Student: The target is a DUF3791 domain-containing protein from Bacteroidales, possibly just one domain of it, and the site is a mostly helical surface with an adjoining loop.

The target's sequence is MPVTEEELKTIFASSCIESAARAIGCPASEMYLRMKRINLIENYIWEFYDVLHTQSRVYVTEDILKTLDIWEKKAGINH

The starting binder, a nanobody, is QVQLQESGGGLVQPGGSLRLSCAASGTTLSLGLLGWYRQAPGKERELVASIFSSGSASYAESVEGRFTISRDNVKNTLYLQMNSLKPEDTAMYYCRDLATLSWGQGTQVTVSS

The predicted pose of the binder on its target:
């Protein structure tokens, strides 16, 4: 059975959460909740899958963390 | 008011070149992912080129080797250098700050003999 695009995006999003968590030294569950609070998973990672998944894991992780910071600041969330 | 503003479009002959520019009015472009989209009449808007904060760029197959996306941190400007233009490149071109989900107003590029 071929892997669906939805399955690929789910795997990619999970990998992005784990890589971002590892990069800042927090549990993946904590990173997930940070991203979920501001809808980063659906409205950024999923939305721009076609662009993001073509790049190296390091560059994507750096981009996602930068975007997380931008979106948290826009929402008035301080850590 | 904060808006993204494109410039540099126009009428050009096949094989010609144009350089598009994009700047934010009243603020700066984000330091995140930026891109150029285009929309031809009767078609959906499509991503043409993107540039990550790292400087890594990605291109649609139809423009790779002919278009170059770049950013100038001093001028806070996003560029699209378009070479070897073809009639099928005719479209409204939009800049987008993907990290903020902001769009520009668009600039028309028309490639016609």
């Amino acid at each position: 059975m071929p892997v669906t695009e939805e399955e690929l995006k789910t795997i990619f999003a999970s990998s992005c959460i784990e890589s971002a968590a590892r990069a800042i030294g927090c549990p993946a569950s904590e990173m997930y909740l940070r991203m979920k609070r501001i809808n980063l998973i659906e409205n950024y990672i999923w939305e721009f899958y076609d662009v993001l998944h073509t790049q190296s894991r390091v560059y994507v992780t750096e981009d996602i963390l930068k975007t997380l910071d931008i979106w948290e600041k826009k929402a008035g969330i301080n850590h | 008011q904060v808006q993204l503003q494109e410039s540099g479009g126009g009428l050009v002959q096949p094989g010609g070149s144009l350089r598009l520019s994009c700047a934010a009015s009243g603020t700066t472009l984000s330091l995140g992912l930026l891109g150029w989209y285009r929309q031809a009449p009767g078609k959906e808007r499509e991503l043409v080129a993107s540039i990550f904060s790292s400087g890594s760029a990605s291109y649609a197959e139809s423009v790779e080797g002919r278009f170059t996306i770049s950013r100038d941190n001093v001028k806070n400007t996003l560029y699209l250098q378009m070479n070897s233009l073809k009639p099928e490149d005719t479209a409204m071109y939009y800049c987008r700050d993907l990290a903020t989900l902001s769009w520009g107003q668009g600039t028309q590029v028309t490639v016609s003999s």

How should I read the trials?

Tutor: Every structure and binding outcome here is a computer prediction, not a measurement. Each trial modifies the reference, meaning the best design so far. Substituted residues are the nanobody's, and their contact partners are the target's. Numbering is sequential along each chain, rather than by an antibody scheme.

Student: The first trial is L33->V/F52->A/L98->V, one substitution in each CDR. L33 touches V51, F52 lies against V51, L52, Q55 and D63, and L98 meets F48. How would this version's affinity compare?

Tutor: It is predicted to be far higher, and this becomes the reference. The nanobody shifts position. V33 nestles against Y44, F48, V51 and L52, A52 keeps V51 and Q55, and V98 meets Y44 and F48. Backbone hydrogen bonds form from V33 to Y44 and V98 to W71. Smaller side chains may allow a closer fit, though no single substitution can take the credit.

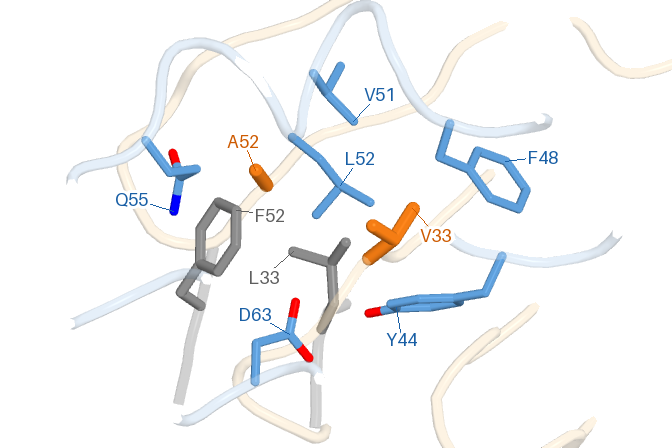
L33->V and F52->A near target Y44, F48, V51, L52, Q55 and D63, with old side chains gray, new ones orange and target residues blue. Only one of the repeated predictions is pictured each time, with dashes for its possible hydrogen bonds; the description keeps to bonds found in a majority of the models.

Student: A99 touches T67 and makes a backbone hydrogen bond to W71. Would A99->L beat the reference?

Tutor: Probably not; it is predicted to fall short. Leucine adds K66 and I70, but the binder's V33 loses its bond to Y44 and its contact with L52. Extra bulk here may unseat CDR1.

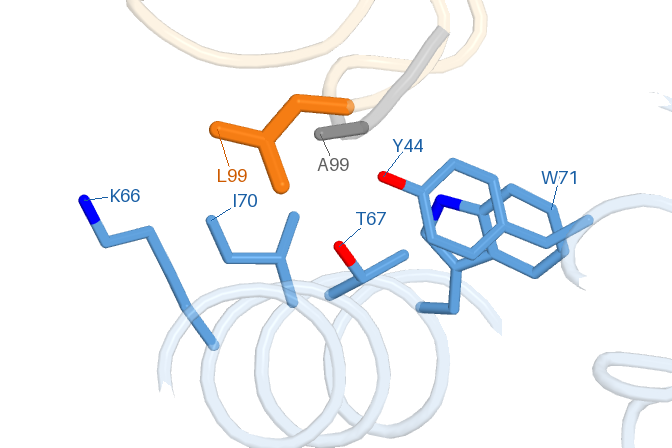
A99->L beside target Y44, K66, T67, I70 and W71.

Student: L101 rests against W71 and K74. Would L101->Y be a step backward?

Tutor: Yes, predicted binding worsens greatly. Tyrosine touches the same residues, so the contacts don't explain it. A rigid ring may fit this spot less well than leucine.

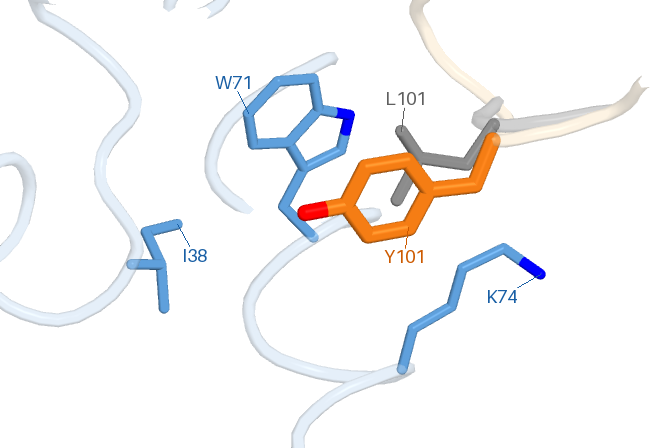
L101->Y beside target I38, W71 and K74.

Student: V33 sits among Y44, F48, V51 and L52, its backbone bonded to Y44. What affinity change is expected for V33->A?

Tutor: A large predicted decrease. Alanine still reaches Y44 and F48 but loses V51, L52 and the bond. Valine's branches probably fill a hydrophobic space that a lone methyl group cannot.

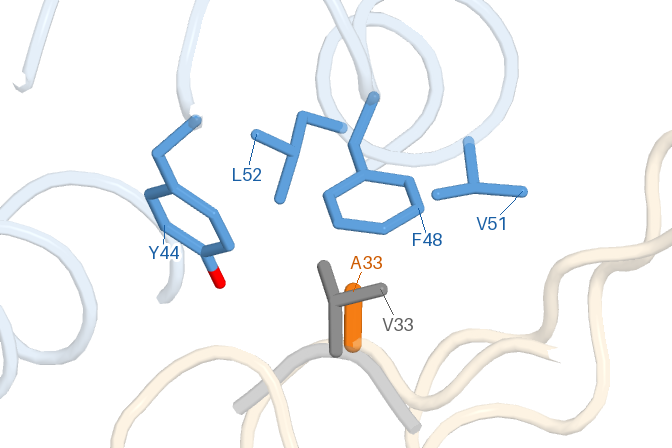
V33->A beside target Y44, F48, V51 and L52.

Student: S50 touches F48, S56 hydrogen-bonds to T54, and L101 meets W71 and K74. Does S50->N/S56->G/L101->E strengthen or weaken the complex?

Tutor: It weakens it in the model. N50 adds V51, G56 only grazes the target, and E101 forms a salt bridge with K74 but leaves W71. The binder's V98 also loses its bond to W71. An exposed charge pair may be poor compensation for hydrophobic contact, though the substitutions cannot be separated.

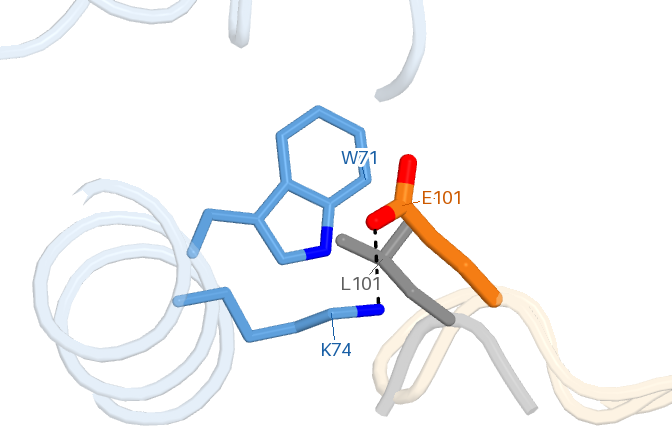
L101->E beside target W71 and K74.

Student: Which direction does binding move with L101->I alone, at that same contact with W71 and K74?

Tutor: Downward, by prediction. Isoleucine keeps both partners, while the binder's framework L47 loses F48. Since leucine and isoleucine are isomers, side-chain shape seems to matter here.

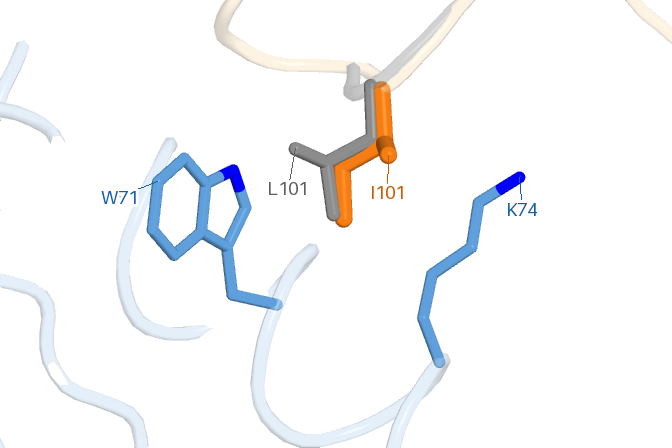
L101->I beside target W71 and K74.

Student: S54 in CDR2 hydrogen-bonds to Q55 through backbone and side chain. How would a version with S54->Q compare?

Tutor: Its predicted affinity is higher, so it becomes the reference. Glutamine keeps the backbone bond, lies along Q55 and Y59, and hydrogen-bonds to the backbone of the target's S56. Its longer polar side chain probably helps it reach along this loop.

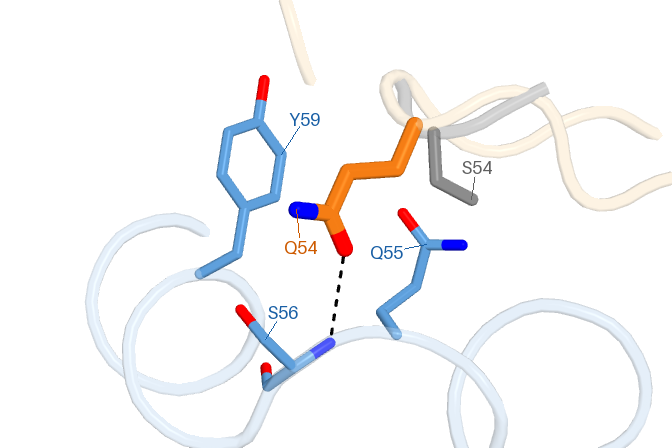
S54->Q beside target Q55, S56 and Y59.

Student: V98 contacts Y44 and F48 and bonds to W71, while L101 touches W71 and K74. Would V98->T/L101->R outperform the reference?

Tutor: Probably not; the prediction falls far short. T98 keeps only F48, and R101 only W71. Threonine puts a hydroxyl in a hydrophobic patch, and arginine brings positive charge near K74. Either could be responsible.

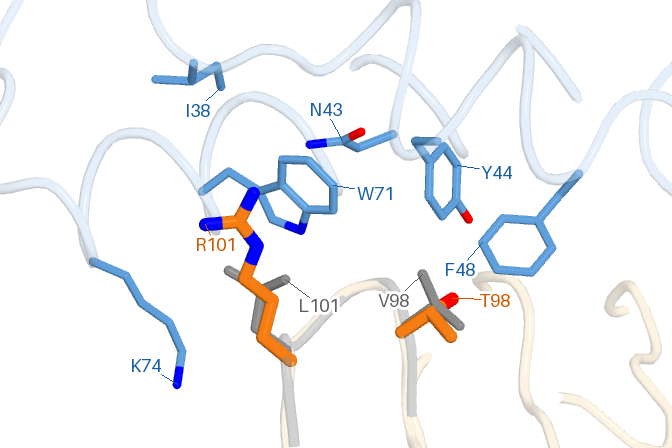
V98->T and L101->R beside target I38, N43, Y44, F48, W71 and K74.

Student: With Q54 in place, A99 still touches T67 and bonds to W71. Would A99->L be a setback on this reference?

Tutor: Yes, modelled binding worsens. Leucine again gains K66 and I70 while the binder's V33 loses L52 and its bond to Y44. The repetition suggests that contacts gained here come at the expense of more valuable ones.

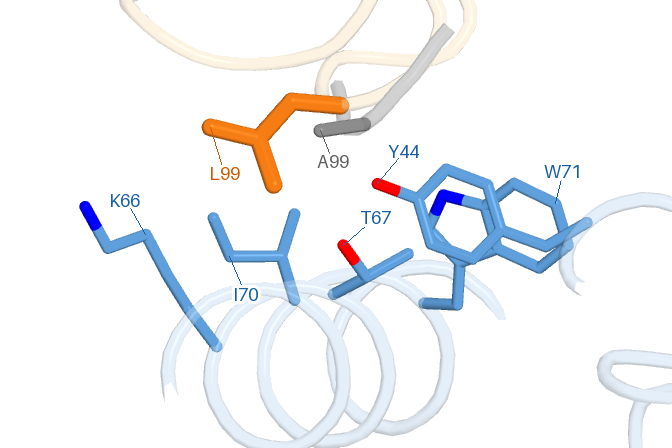
A99->L with target Y44, K66, T67, I70 and W71.

Student: A52 touches V51 and Q55, A57 just brushes V51, and A99 has T67 and W71. What change is expected from A52->H/A57->L/A99->I?

Tutor: A steep drop in predicted affinity. H52 hydrogen-bonds to D63 but gives up V51, L57 stays peripheral, and I99 adds Y44. The binder's V33 and Q54 lose their backbone bonds to Y44 and Q55. Crowding is plausible, though the culprit is uncertain.

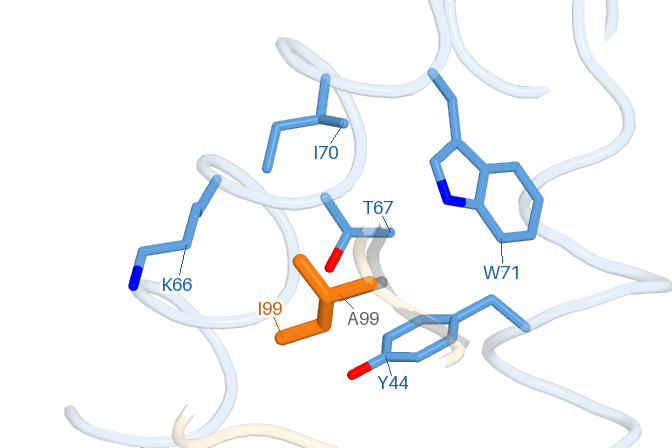
A99->I beside target Y44, K66, T67, I70 and W71.

Student: The binder's S56 touches V51 and hydrogen-bonds to T54. Does S56->A strengthen or weaken the complex?

Tutor: Neither, according to the prediction, so the reference stays. Alanine keeps V51 and drops the hydrogen bond, which apparently contributes little, perhaps because water can replace it.

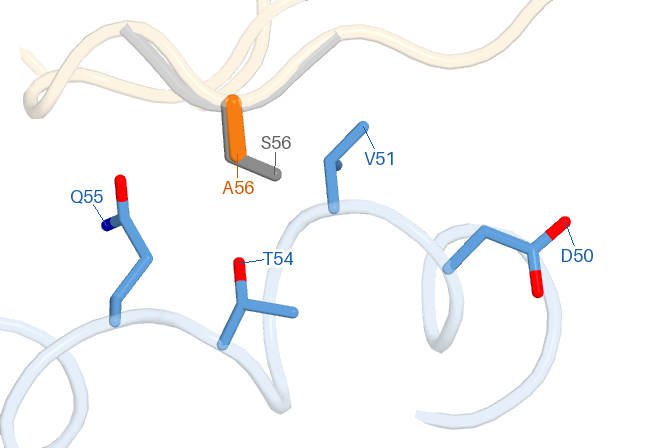
S56->A beside target D50, V51, T54 and Q55.

Student: S53 touches and hydrogen-bonds to Y59, and S56 still has V51 and T54. Which way does binding move with S53->N/S56->P?

Tutor: Upward in the model, and both substitutions are carried forward. N53 lies against Y59 with a backbone hydrogen bond to it, and P56 rests on T54. The binder's Q54 retains only its backbone bond to Q55. Proline may stiffen CDR2 in a useful shape, but its effect cannot be separated from asparagine's.

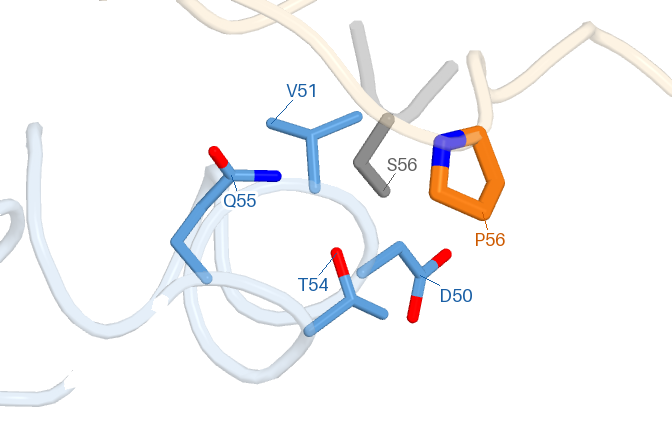
S56->P beside target D50, V51, T54 and Q55.

Student: Q54 has that backbone bond to Q55, and S58 hydrogen-bonds to D50. How would Q54->S/S58->N compare?

Tutor: Predicted affinity is roughly unchanged, and the reference stands. S54 keeps the backbone bond and adds a side-chain bond to Q55, while N58 touches D50 without bonding. The effects may cancel, or glutamine may matter less in the altered loop.

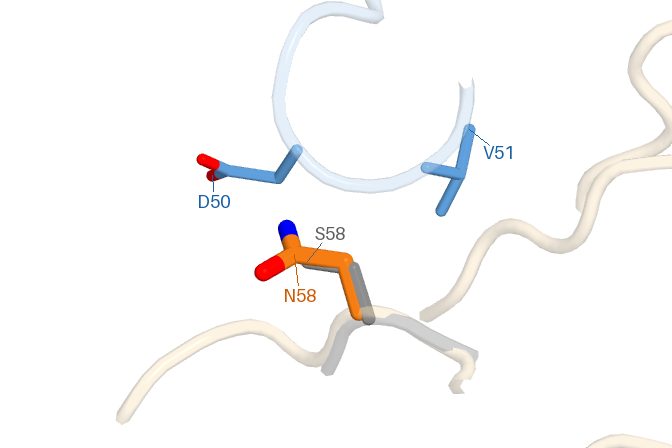
S58->N beside target D50 and V51.

Student: G32 in CDR1 makes only glancing contact with Y44, Y59 and D63. Would G32->I beat the reference?

Tutor: Probably not; it is predicted to bind far more weakly. Isoleucine gains no firm contact, and the backbone bonds from V33 to Y44, N53 to Y59 and V98 to W71 all disappear. Glycine probably allows a close approach or backbone shape that a side chain disrupts.

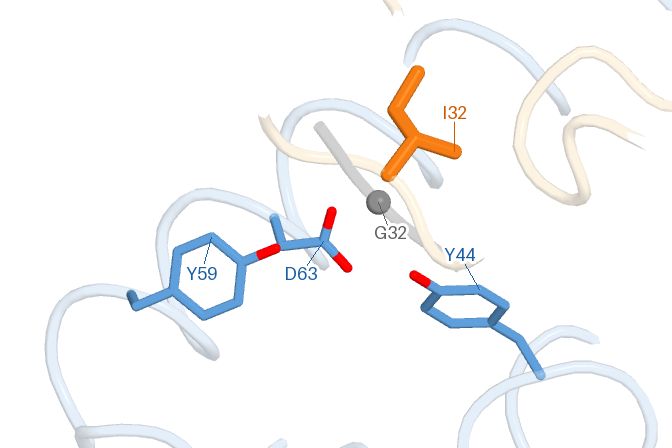
G32->I beside target Y44, Y59 and D63.

Student: Take that same lightly touching glycine, plus L101 against W71 and K74. Would G32->N/L101->I be a step backward?

Tutor: Yes, a large one in the prediction. N32 merely skims D63 and K66, I101 keeps its partners, and the binder's V33 and N53 lose their backbone bonds. L101->I is unfavorable alone, but these lost bonds echo G32->I, so both substitutions likely contribute.

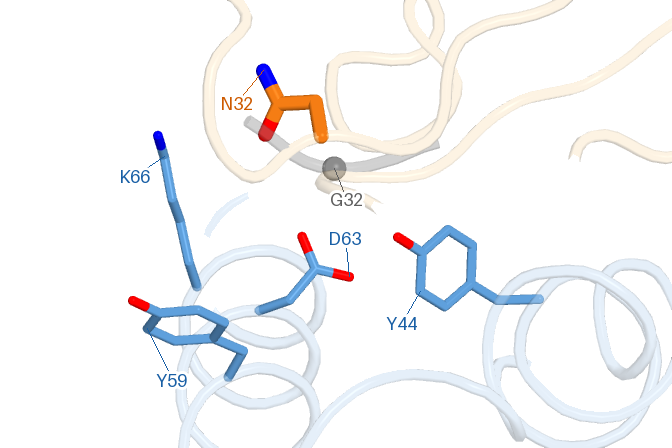
G32->N beside target Y44, Y59, D63 and K66.

Student: G32 skirts Y44, Y59 and D63, A99 has T67 and W71, and L101 has W71 and K74. What is expected from G32->S/A99->L/L101->F?

Tutor: A large decrease in computed affinity. S32 hydrogen-bonds to Y44 and D63, and L99 reaches K66 and I70. However, L99 and F101 both lose W71, and the binder's V33 loses its bond to Y44. The new contacts apparently cannot offset those losses, though the blame cannot be apportioned.

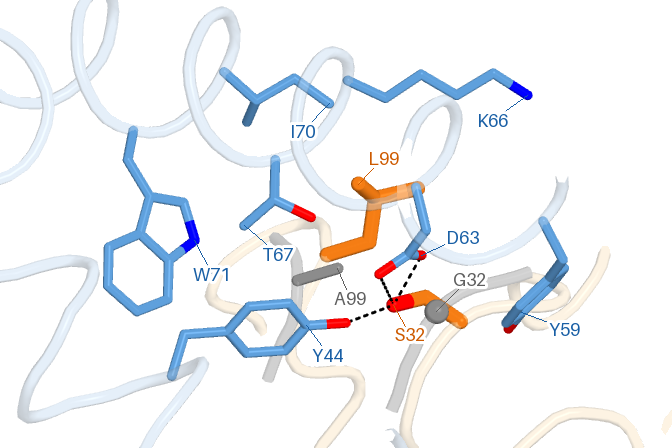
A99->L and G32->S beside target Y44, Y59, D63, K66, T67, I70 and W71.

Student: Which design is best overall?

Tutor: The one carrying L33->V/F52->A/S53->N/S54->Q/S56->P/L98->V. It is predicted to bind far better than the start, with a confidently modelled interface.

Its sequence is QVQLQESGGGLVQPGGSLRLSCAASGTTLSLGVLGWYRQAPGKERELVASIANQGPASYAESVEGRFTISRDNVKNTLYLQMNSLKPEDTAMYYCRDVATLSWGQGTQVTVSS

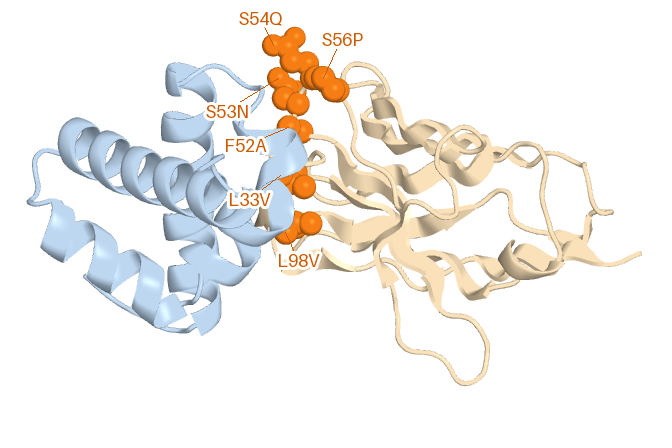
The whole final complex, with the target pale blue, the binder pale orange and side chains that differ from the start as orange spheres.

Student: So what does this target want from a binder?

Tutor: The predictions favor compact hydrophobic side chains against its Y44, F48, V51 and L52, supplied by valines at binder positions 33 and 98, with a small A52 alongside. They favor glycine at 32, alanine at 99 and leucine at 101, the last against the target's W71 and K74. Backbone hydrogen bonds to the target's Y44, Q55, Y59, W71 and K74 tie the loops down. CDR2 seems more tolerant, with the polar N53 and Q54 facing Y59 and Q55, and P56 against T54.

They disfavor shrinking V33 to alanine, adding a side chain at 32, enlarging A99 or replacing L101, although several of those replacements appear only in combination. Above all, avoid gaining peripheral contacts at the cost of the close fit around the target's Y44 and W71.